Interviewer: What surface of the target does this binder cover?

Designer: It covers a patch of strands, loops and a short helical stretch on a cadherin domain of human cadherin-related family member 4. Nothing here is measured in a lab: structures and outcomes alike are computed predictions.

Interviewer: The target sequence is: LEQAQNITIPENLAPGSEVVQVQARGVDLRYEILSPVPSPLFSIGRADGVVRTTTPLELARTSGTAVSRLQVKAFEQGQLWASAKLNLTMNVQLVNLWPPRC

The starting antibody Fv, numbered sequentially along each chain, is: VH: EVQLVQSGAEVKKPGSSVKVSCKASGYTFLLQSIHWVRQAPGQGLEWIGEILPLYDYTNYNQKFKDRATLTVDKSTSTAYMELSSLRSEDTAVYYCARDLSDLGPLEGFAIWGQGTLVTVSS VL: DIQMTQSPSSVSASVGDRVTITCKASQGIDNDLAWYQQKPGKSPKLLIYAANNLQSGVPSRFSDSGSGTDFTLTISSLQPEDFATYFCQQYDNKPFTFGGGTKVEIK

A model of the two together, with the target as the first chain:
Amino acid sequence: LEQAQNITIPENLAPGSEVVQVQARGVDLRYEILSPVPSPLFSIGRADGVVRTTTPLELARTSGTAVSRLQVKAFEQGQLWASAKLNLTMNVQLVNLWPPRC
Amino acid sequence: EVQLVQSGAEVKKPGSSVKVSCKASGYTFLLQSIHWVRQAPGQGLEWIGEILPLYDYTNYNQKFKDRATLTVDKSTSTAYMELSSLRSEDTAVYYCARDLSDLGPLEGFAIWGQGTLVTVSS
Amino acid sequence: DIQMTQSPSSVSASVGDRVTITCKASQGIDNDLAWYQQKPGKSPKLLIYAANNLQSGVPSRFSDSGSGTDFTLTISSLQPEDFATYFCQQYDNKPFTFGGGTKVEIK
Repeated sequence: LEQAQNITIPENLAPGSEVVQVQARGVDLRYEILSPVPSPLFSIGRADGVVRTTTPLELARTSGTAVSRLQVKAFEQGQLWASAKLNLTMNVQLVNLWPPRC
Repeated sequence: EVQLVQSGAEVKKPGSSVKVSCKASGYTFLLQSIHWVRQAPGQGLEWIGEILPLYDYTNYNQKFKDRATLTVDKSTSTAYMELSSLRSEDTAVYYCARDLSDLGPLEGFAIWGQGTLVTVSS
Repeated sequence: DIQMTQSPSSVSASVGDRVTITCKASQGIDNDLAWYQQKPGKSPKLLIYAANNLQSGVPSRFSDSGSGTDFTLTISSLQPEDFATYFCQQYDNKPFTFGGGTKVEIK
């Protein structure tokens, strides 16, 4: 099972800020970032699937990059195979454009 | 415009150390791992390890973990690979490389330094 | 460590020939496979990534097929500039490992 999400976040989020909580079907799931490893900008809570920032997002903007992609897998307890795969696209917005116009 | 430029060829005696540099430009150095790969004459490629400059995170191929040291100088955007206790079988071209993906999942090494020949001889 | 077995070790072929090179992983690697071309004295050049994605600027005569453990690089019509050594590489699991290489010689 493979899923995709696009998420827009402001560049000025502090490290440790919650971005999104991923949820997969299954019992006693654990979550891991499969790629990239290490992730320079994000972490995921093993038990709760909460994706958080780890570093100031302004660093990503200075590279000219406003998009960061993560591949996350969810595993049921005691299983070697992932029960779900999630592709997250993080769109980092300049502060003066936040919130996005609809 | 992303470039990796390596230091020049080295001739070393057995038992010594070598330190190869890899200067990065055209991207945010802190956010991308630099990988090191070597190729002995007439042989295939071996992955030595990687370093992510932001965290000084290193990961080594176990074959090299006791002799290889990967470091970075963040102020000059330069990565270094040091190999100690050199032997004749360490004679190889040493490459630094970066993944194709900018801030995404691994996709393969699209960006390579020009290579640094290290010759170990008595 | 995942062993990457590449065959043949060398091939001699004429311009216009179809050349195939195989790469076998000792365990499943999904589509986390890359192919490189290396000419003498040069750095490897990425040809194909994620098993079937052609890198920008690489001629369409290069293609990949396969998944899991068995992969094939095909050069549909060999050109003089394709004289080189070709390597597969898995990036599914660390340490990343490479096939032994296939030297393509043009008669």

Does the heavy P105->Q candidate bind more tightly than the starting design?

Designer: No, less tightly, by prediction. Glutamine replaces a rigid proline in CDR-H3, but neither design has a reliable pose, so contacts cannot explain the difference. The proline stays.

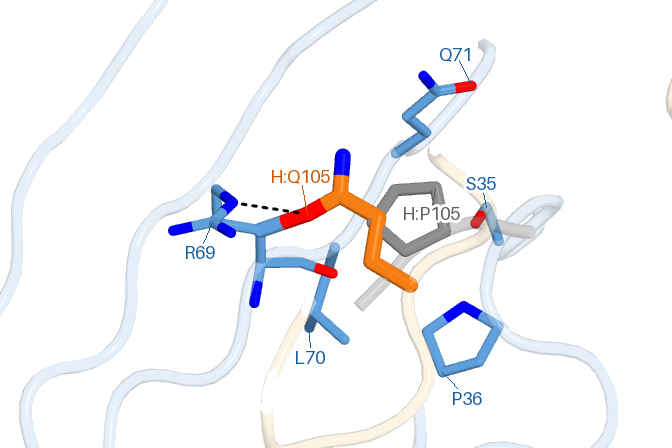
Heavy P105->Q, with the old side chain gray, the new one orange, and target S35, P36, R69, L70 and Q71 blue. Each close-up shows one of several predicted models, with close polar atoms joined by dashes; the description keeps to bonds found in a majority of the models.

Interviewer: Would heavy A110->G outcompete the starting design?

Designer: Plausibly it would, the prediction says, and it becomes the best design so far. The complex now has a credible pose, although this CDR-H3 glycine makes no consistent target contact. Removing the methyl group may help indirectly, by letting the loop settle differently.

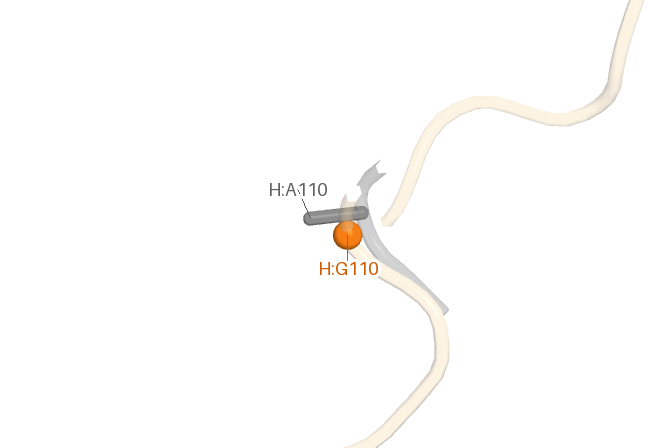
Heavy A110->G, with no target residue close enough to be drawn.

Interviewer: Would switching to heavy T28->N with heavy L52->I improve our hit?

Designer: No, it is a large predicted setback. Heavy T28 in CDR-H1 hydrogen-bonds to target T62, and heavy L52 in CDR-H2 rests against target P38 and P40. The candidate has no dependable pose. Isoleucine branches closer to the backbone and may fit those prolines poorly, but either edit could be responsible.

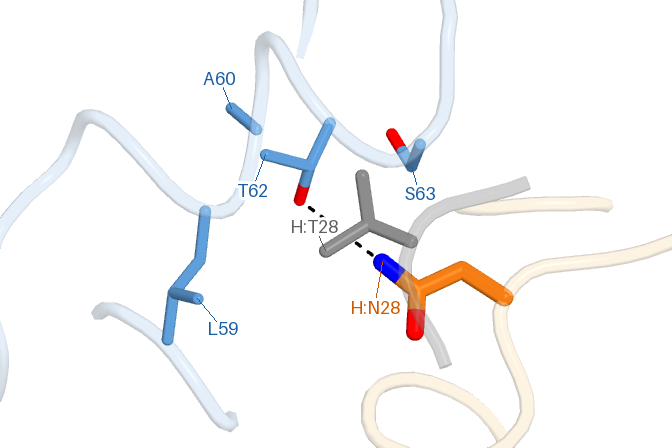
Heavy T28->N beside target L59, A60, T62 and S63.

Interviewer: Before I order heavy L30->Y with heavy L103->S, do they hurt binding?

Designer: Yes, predicted binding suffers badly, and the pose becomes uncertain. Heavy L30 only grazes target L59, whereas heavy L103 in CDR-H3 lies against target T65 and S68 and hydrogen-bonds through its backbone to target S68 and R69. Serine may lack the bulk to hold that segment in place, though the tyrosine could also be at fault.

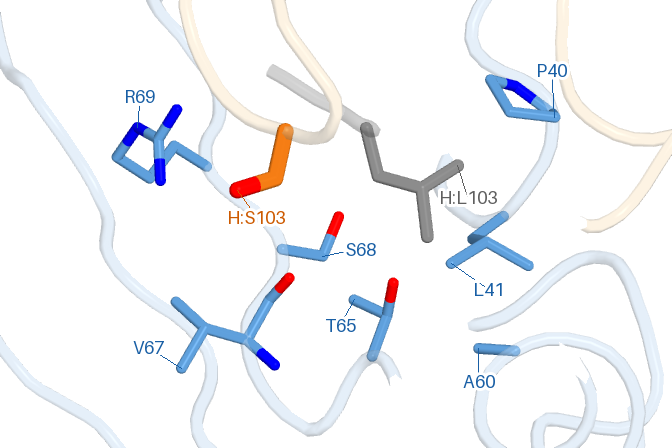
Heavy L103->S, laid onto the earlier design's pose, near target L41, A60, T65, S68 and R69.

Interviewer: Is the binder improved by heavy E50->V?

Designer: It appears not; modelled binding worsens sharply, with no clear pose left. Heavy E50 in CDR-H2 only brushes target V37 and P38, so its contacts do not explain so large a loss. It might support the shape of the neighbouring binder loops.

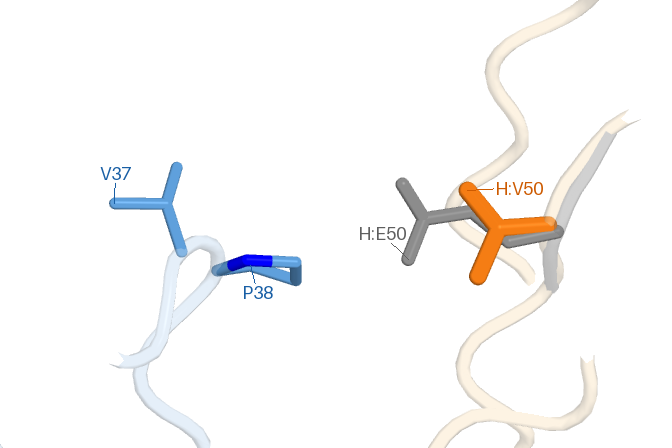
Heavy E50->V, laid onto the earlier design's pose, beside target V37 and P38.

Interviewer: Does heavy Y55->D with light D30->F bind more tightly than the best design so far?

Designer: No, far less tightly in the prediction, and it cannot be placed reliably. Heavy Y55 in CDR-H2 hydrogen-bonds to target T54 and T55, which a short aspartate may not reach. Light D30 in CDR-L1 skims target K73, and phenylalanine removes a negative charge near that lysine. Either change could matter.

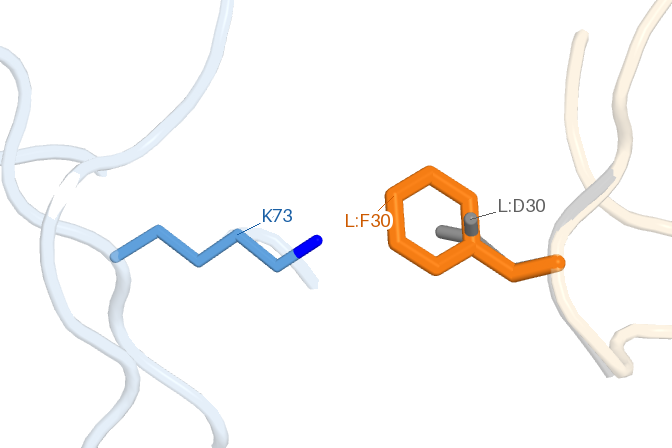
Light D30->F, laid onto the earlier design's pose, beside target K73.

Interviewer: Would heavy D56->G with heavy P105->Y outcompete the best design so far?

Designer: No, it is expected to lose heavily, and its pose is unresolved. Heavy D56 in CDR-H2 has no lasting target contact, but heavy P105 nestles against target S35, R69, L70 and Q71. With glutamine also losing there, I suspect the compact proline ring suits these strands, although the glycine may contribute to the loss.

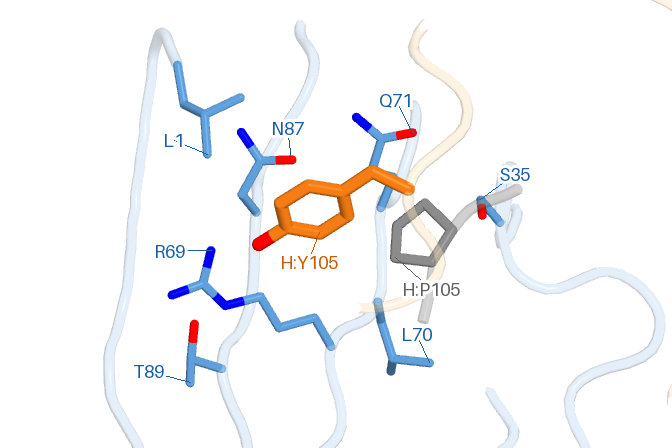
Heavy P105->Y among target residues including S35, R69, L70 and Q71.

Interviewer: Would swapping in heavy Y57->M improve our hit?

Designer: No, it is a predicted setback. Both side chains reach from CDR-H2 to target P38, so the contact survives. Aromatic rings often stack well on proline, and flexible methionine probably offers a poorer surface.

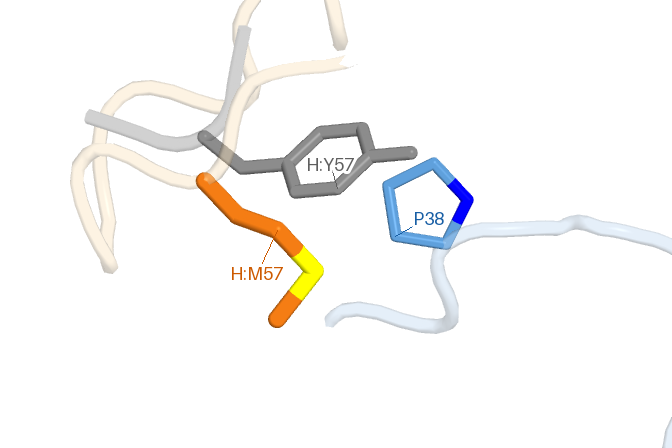
Heavy Y57->M beside target P38.

Interviewer: Before light K94->I goes on the order sheet, does it hurt binding?

Designer: Yes, computed binding suffers greatly. Light K94 in CDR-L3 hydrogen-bonds to the backbone of target V37. An isoleucine side chain cannot donate that bond, which may be why the candidate finds no convincing pose.

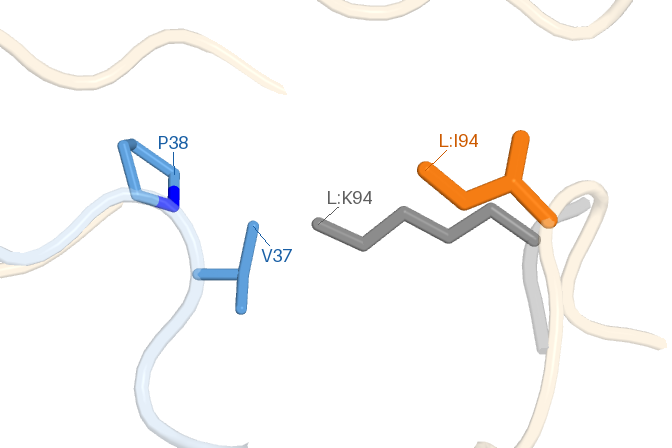
Light K94->I, laid onto the earlier design's pose, beside target V37 and P38.

Interviewer: Is the binder improved by heavy D99->N with heavy L106->F?

Designer: It appears so in the prediction, and both CDR-H3 edits carry forward. Heavy position 99 has no stable target contact before or after, and heavy F106 keeps the leucine's backbone hydrogen bond to target S35. The contacts leave the gain unexplained, and neither edit can take sole credit.

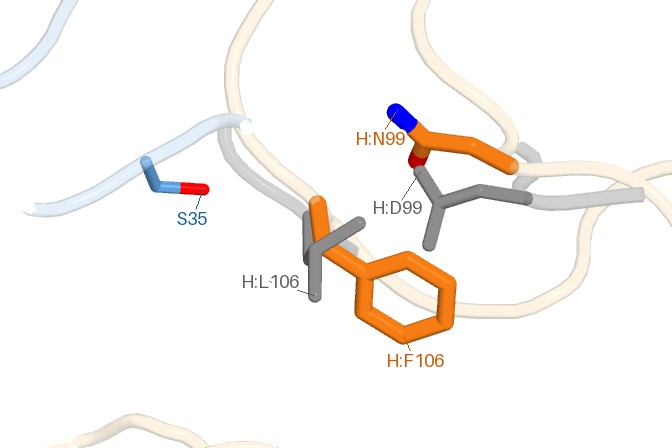
Heavy L106->F and heavy D99->N, shown with target S35.

Interviewer: Does heavy Y55->K with light D32->N bind more tightly than that design?

Designer: Yes, it is predicted to, and it becomes the best design so far. Heavy Y55 at this stage hydrogen-bonds to target T55. Lysine instead bonds to target T54 and the backbone of target S39, and lies along target P40, which heavy L54 stops touching. A long carbon chain with an amine tip seems suited to that loop. Light position 32 in CDR-L1 makes no regular contact either way, but could help indirectly.

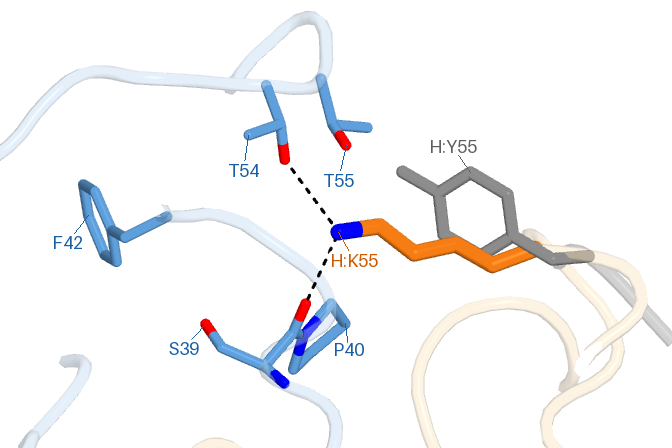
Heavy Y55->K beside target S39, P40, F42, T54 and T55.

Interviewer: Would heavy Y57->L with heavy G104->D outcompete the best design so far?

Designer: No, it is predicted to lose by a wide margin, with no trustworthy pose. Leucine removes the aromatic ring lying on target P38. Heavy G104 in CDR-H3 lightly touches target P36 and R69, and although aspartate could in principle pair with the arginine, there may be no room for it. The two effects cannot be separated.

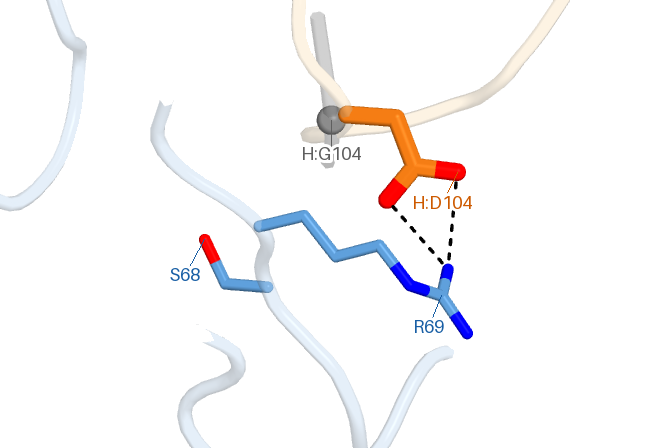
Heavy G104->D beside target S68 and R69.

Interviewer: Would moving to heavy T28->M with heavy E50->V improve our hit?

Designer: No, the prediction shows a setback. Methionine meets target A60, where threonine only grazes target L59 and R61, while valine loses the glutamate's faint contact with target V37 and P38. Heavy E50->V also loses alone, making it the likelier cause, though this candidate keeps a pose.

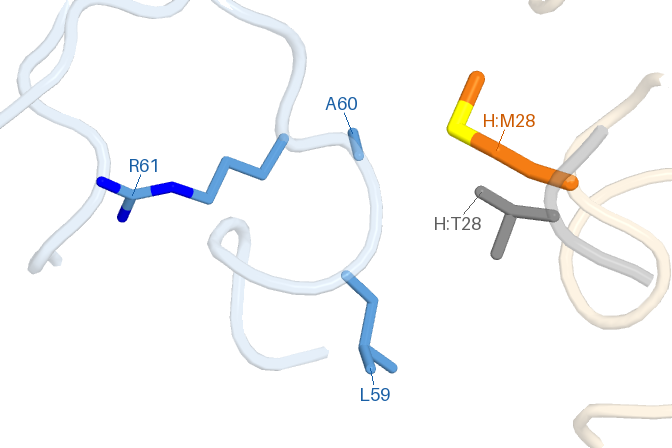
Heavy T28->M beside target L59, A60 and R61.

Interviewer: Before I order light K94->Q, does it hurt binding?

Designer: Yes, predicted binding suffers. The hydrogen bond to the backbone of target V37 disappears, and glutamine finds no steady replacement. Taken with the isoleucine result, this suggests that polarity alone is insufficient and that lysine's reach or charge matters.

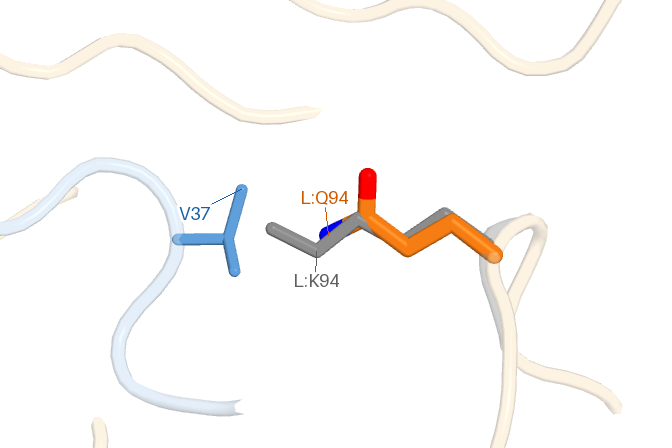
Light K94->Q beside target V37.

Interviewer: Is the binder improved by heavy G104->Y?

Designer: It appears not; modelled binding worsens greatly. Where glycine makes only glancing contact, tyrosine presses against target V67 and R69, and heavy L103 gains contact with target L41. But target R69 loses its hydrogen bond from heavy S101 and its salt bridge with heavy E107. The added bulk probably disrupts polar contacts worth more than the new packing.

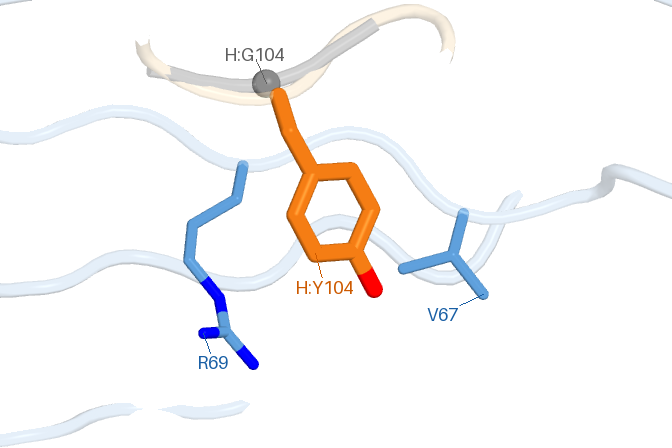
Heavy G104->Y beside target V67 and R69.

Interviewer: Does heavy L31->Y with heavy L54->V bind more tightly than the best design so far?

Designer: No, less tightly, as computed. Heavy L31 in CDR-H1 sits against target P40, L41, L59 and A60. Tyrosine gives up the alanine contact but hydrogen-bonds to the backbone of target P56 and E58. In CDR-H2, heavy V54 keeps target T55 and adds target P40, while heavy L103 gains target L59. Those gains do not explain a loss; perhaps leucine fits the hydrophobic patch better, but neither edit is isolated.

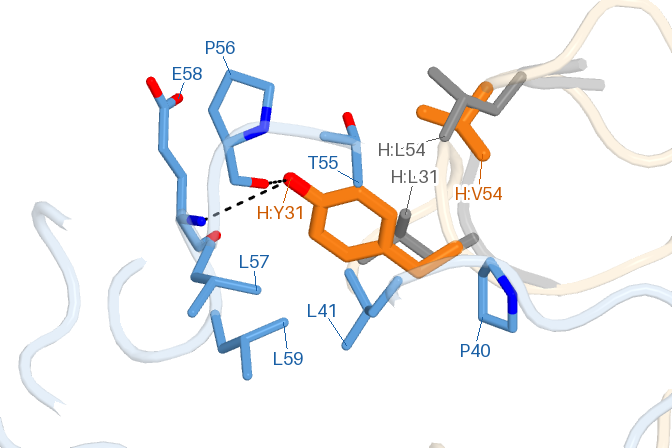
Heavy L31->Y and heavy L54->V near target P40, L41, T55, P56, E58 and L59.

Interviewer: Would heavy K55->Y with heavy F106->L outcompete the best design so far?

Designer: No, it would plausibly lose, going by the prediction. Tyrosine trades lysine's contacts with target S39, P40 and T54 for a hydrogen bond to target T55. Heavy L106 keeps the backbone bond to target S35, but heavy S101 loses its bond to target R69. Both edits restore starting residues, so at least one of heavy K55 and F106 appears to contribute.

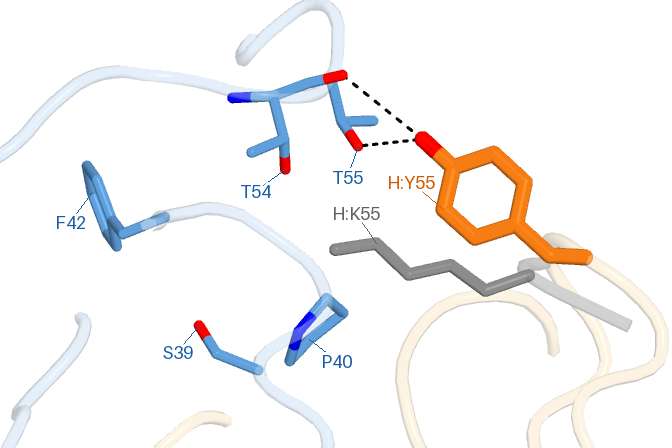
Heavy K55->Y beside target S39, P40, F42, T54 and T55.

Interviewer: Would swapping in heavy E107->D with light K94->I improve our hit?

Designer: No, it is a major predicted setback. The shorter aspartate in CDR-H3 keeps the salt bridge to target R69, but isoleucine loses the bond to the backbone of target V37, and heavy K55 comes away from target P40. Light K94->I is damaging alone, so the aspartate's own effect remains unknown.

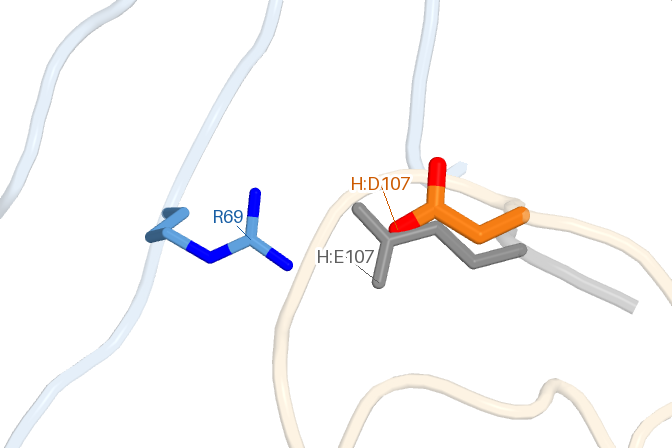
Heavy E107->D beside target R69.

Interviewer: Which design comes out best overall?

Designer: The one carrying heavy Y55->K, D99->N, L106->F and A110->G with light D32->N. It is predicted to bind far better than the start, with moderate confidence in the interface.

Its sequence is: VH: EVQLVQSGAEVKKPGSSVKVSCKASGYTFLLQSIHWVRQAPGQGLEWIGEILPLKDYTNYNQKFKDRATLTVDKSTSTAYMELSSLRSEDTAVYYCARNLSDLGPFEGFGIWGQGTLVTVSS VL: DIQMTQSPSSVSASVGDRVTITCKASQGIDNNLAWYQQKPGKSPKLLIYAANNLQSGVPSRFSDSGSGTDFTLTISSLQPEDFATYFCQQYDNKPFTFGGGTKVEIK

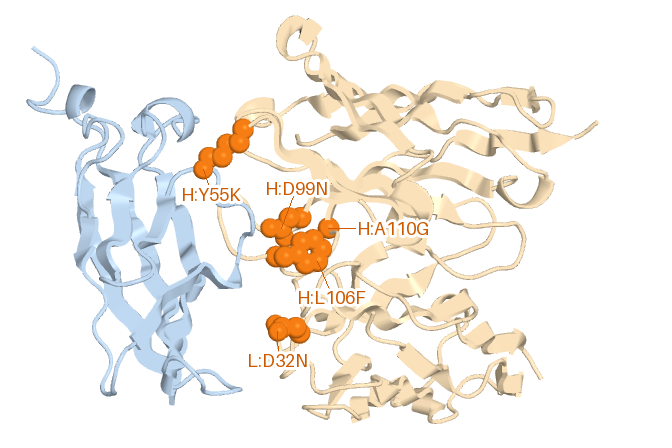
The whole final complex, with the target pale blue, the binder pale orange and side chains that differ from the start as orange spheres.

Interviewer: What does this target want from a binder?

Designer: The predictions favor nonpolar cover for the proline-rich loop and its neighbours: aromatic heavy Y57 on target P38, heavy L52 across target P38 and P40, heavy L54 on target T55, and heavy L31 against target P40, L41, L59 and A60. They also favor long hydrogen-bond donors for that loop's backbone, with heavy K55 reaching target S39 and light K94 reaching target V37.

Along the strands, they favor a close-fitting CDR-H3. Heavy L103 and P105 supply packing, the backbones of heavy L103 and F106 supply hydrogen bonds, and polar heavy S101 and acidic heavy E107 hold target R69. Acidic light D30 pairs with target K85.

They argue against bulk at heavy G104, replacing heavy P105 or Y57, and shortening light K94. They also prefer glycine to alanine at heavy 110 and glutamate to valine at heavy 50, so a position with little target contact is not necessarily free to change.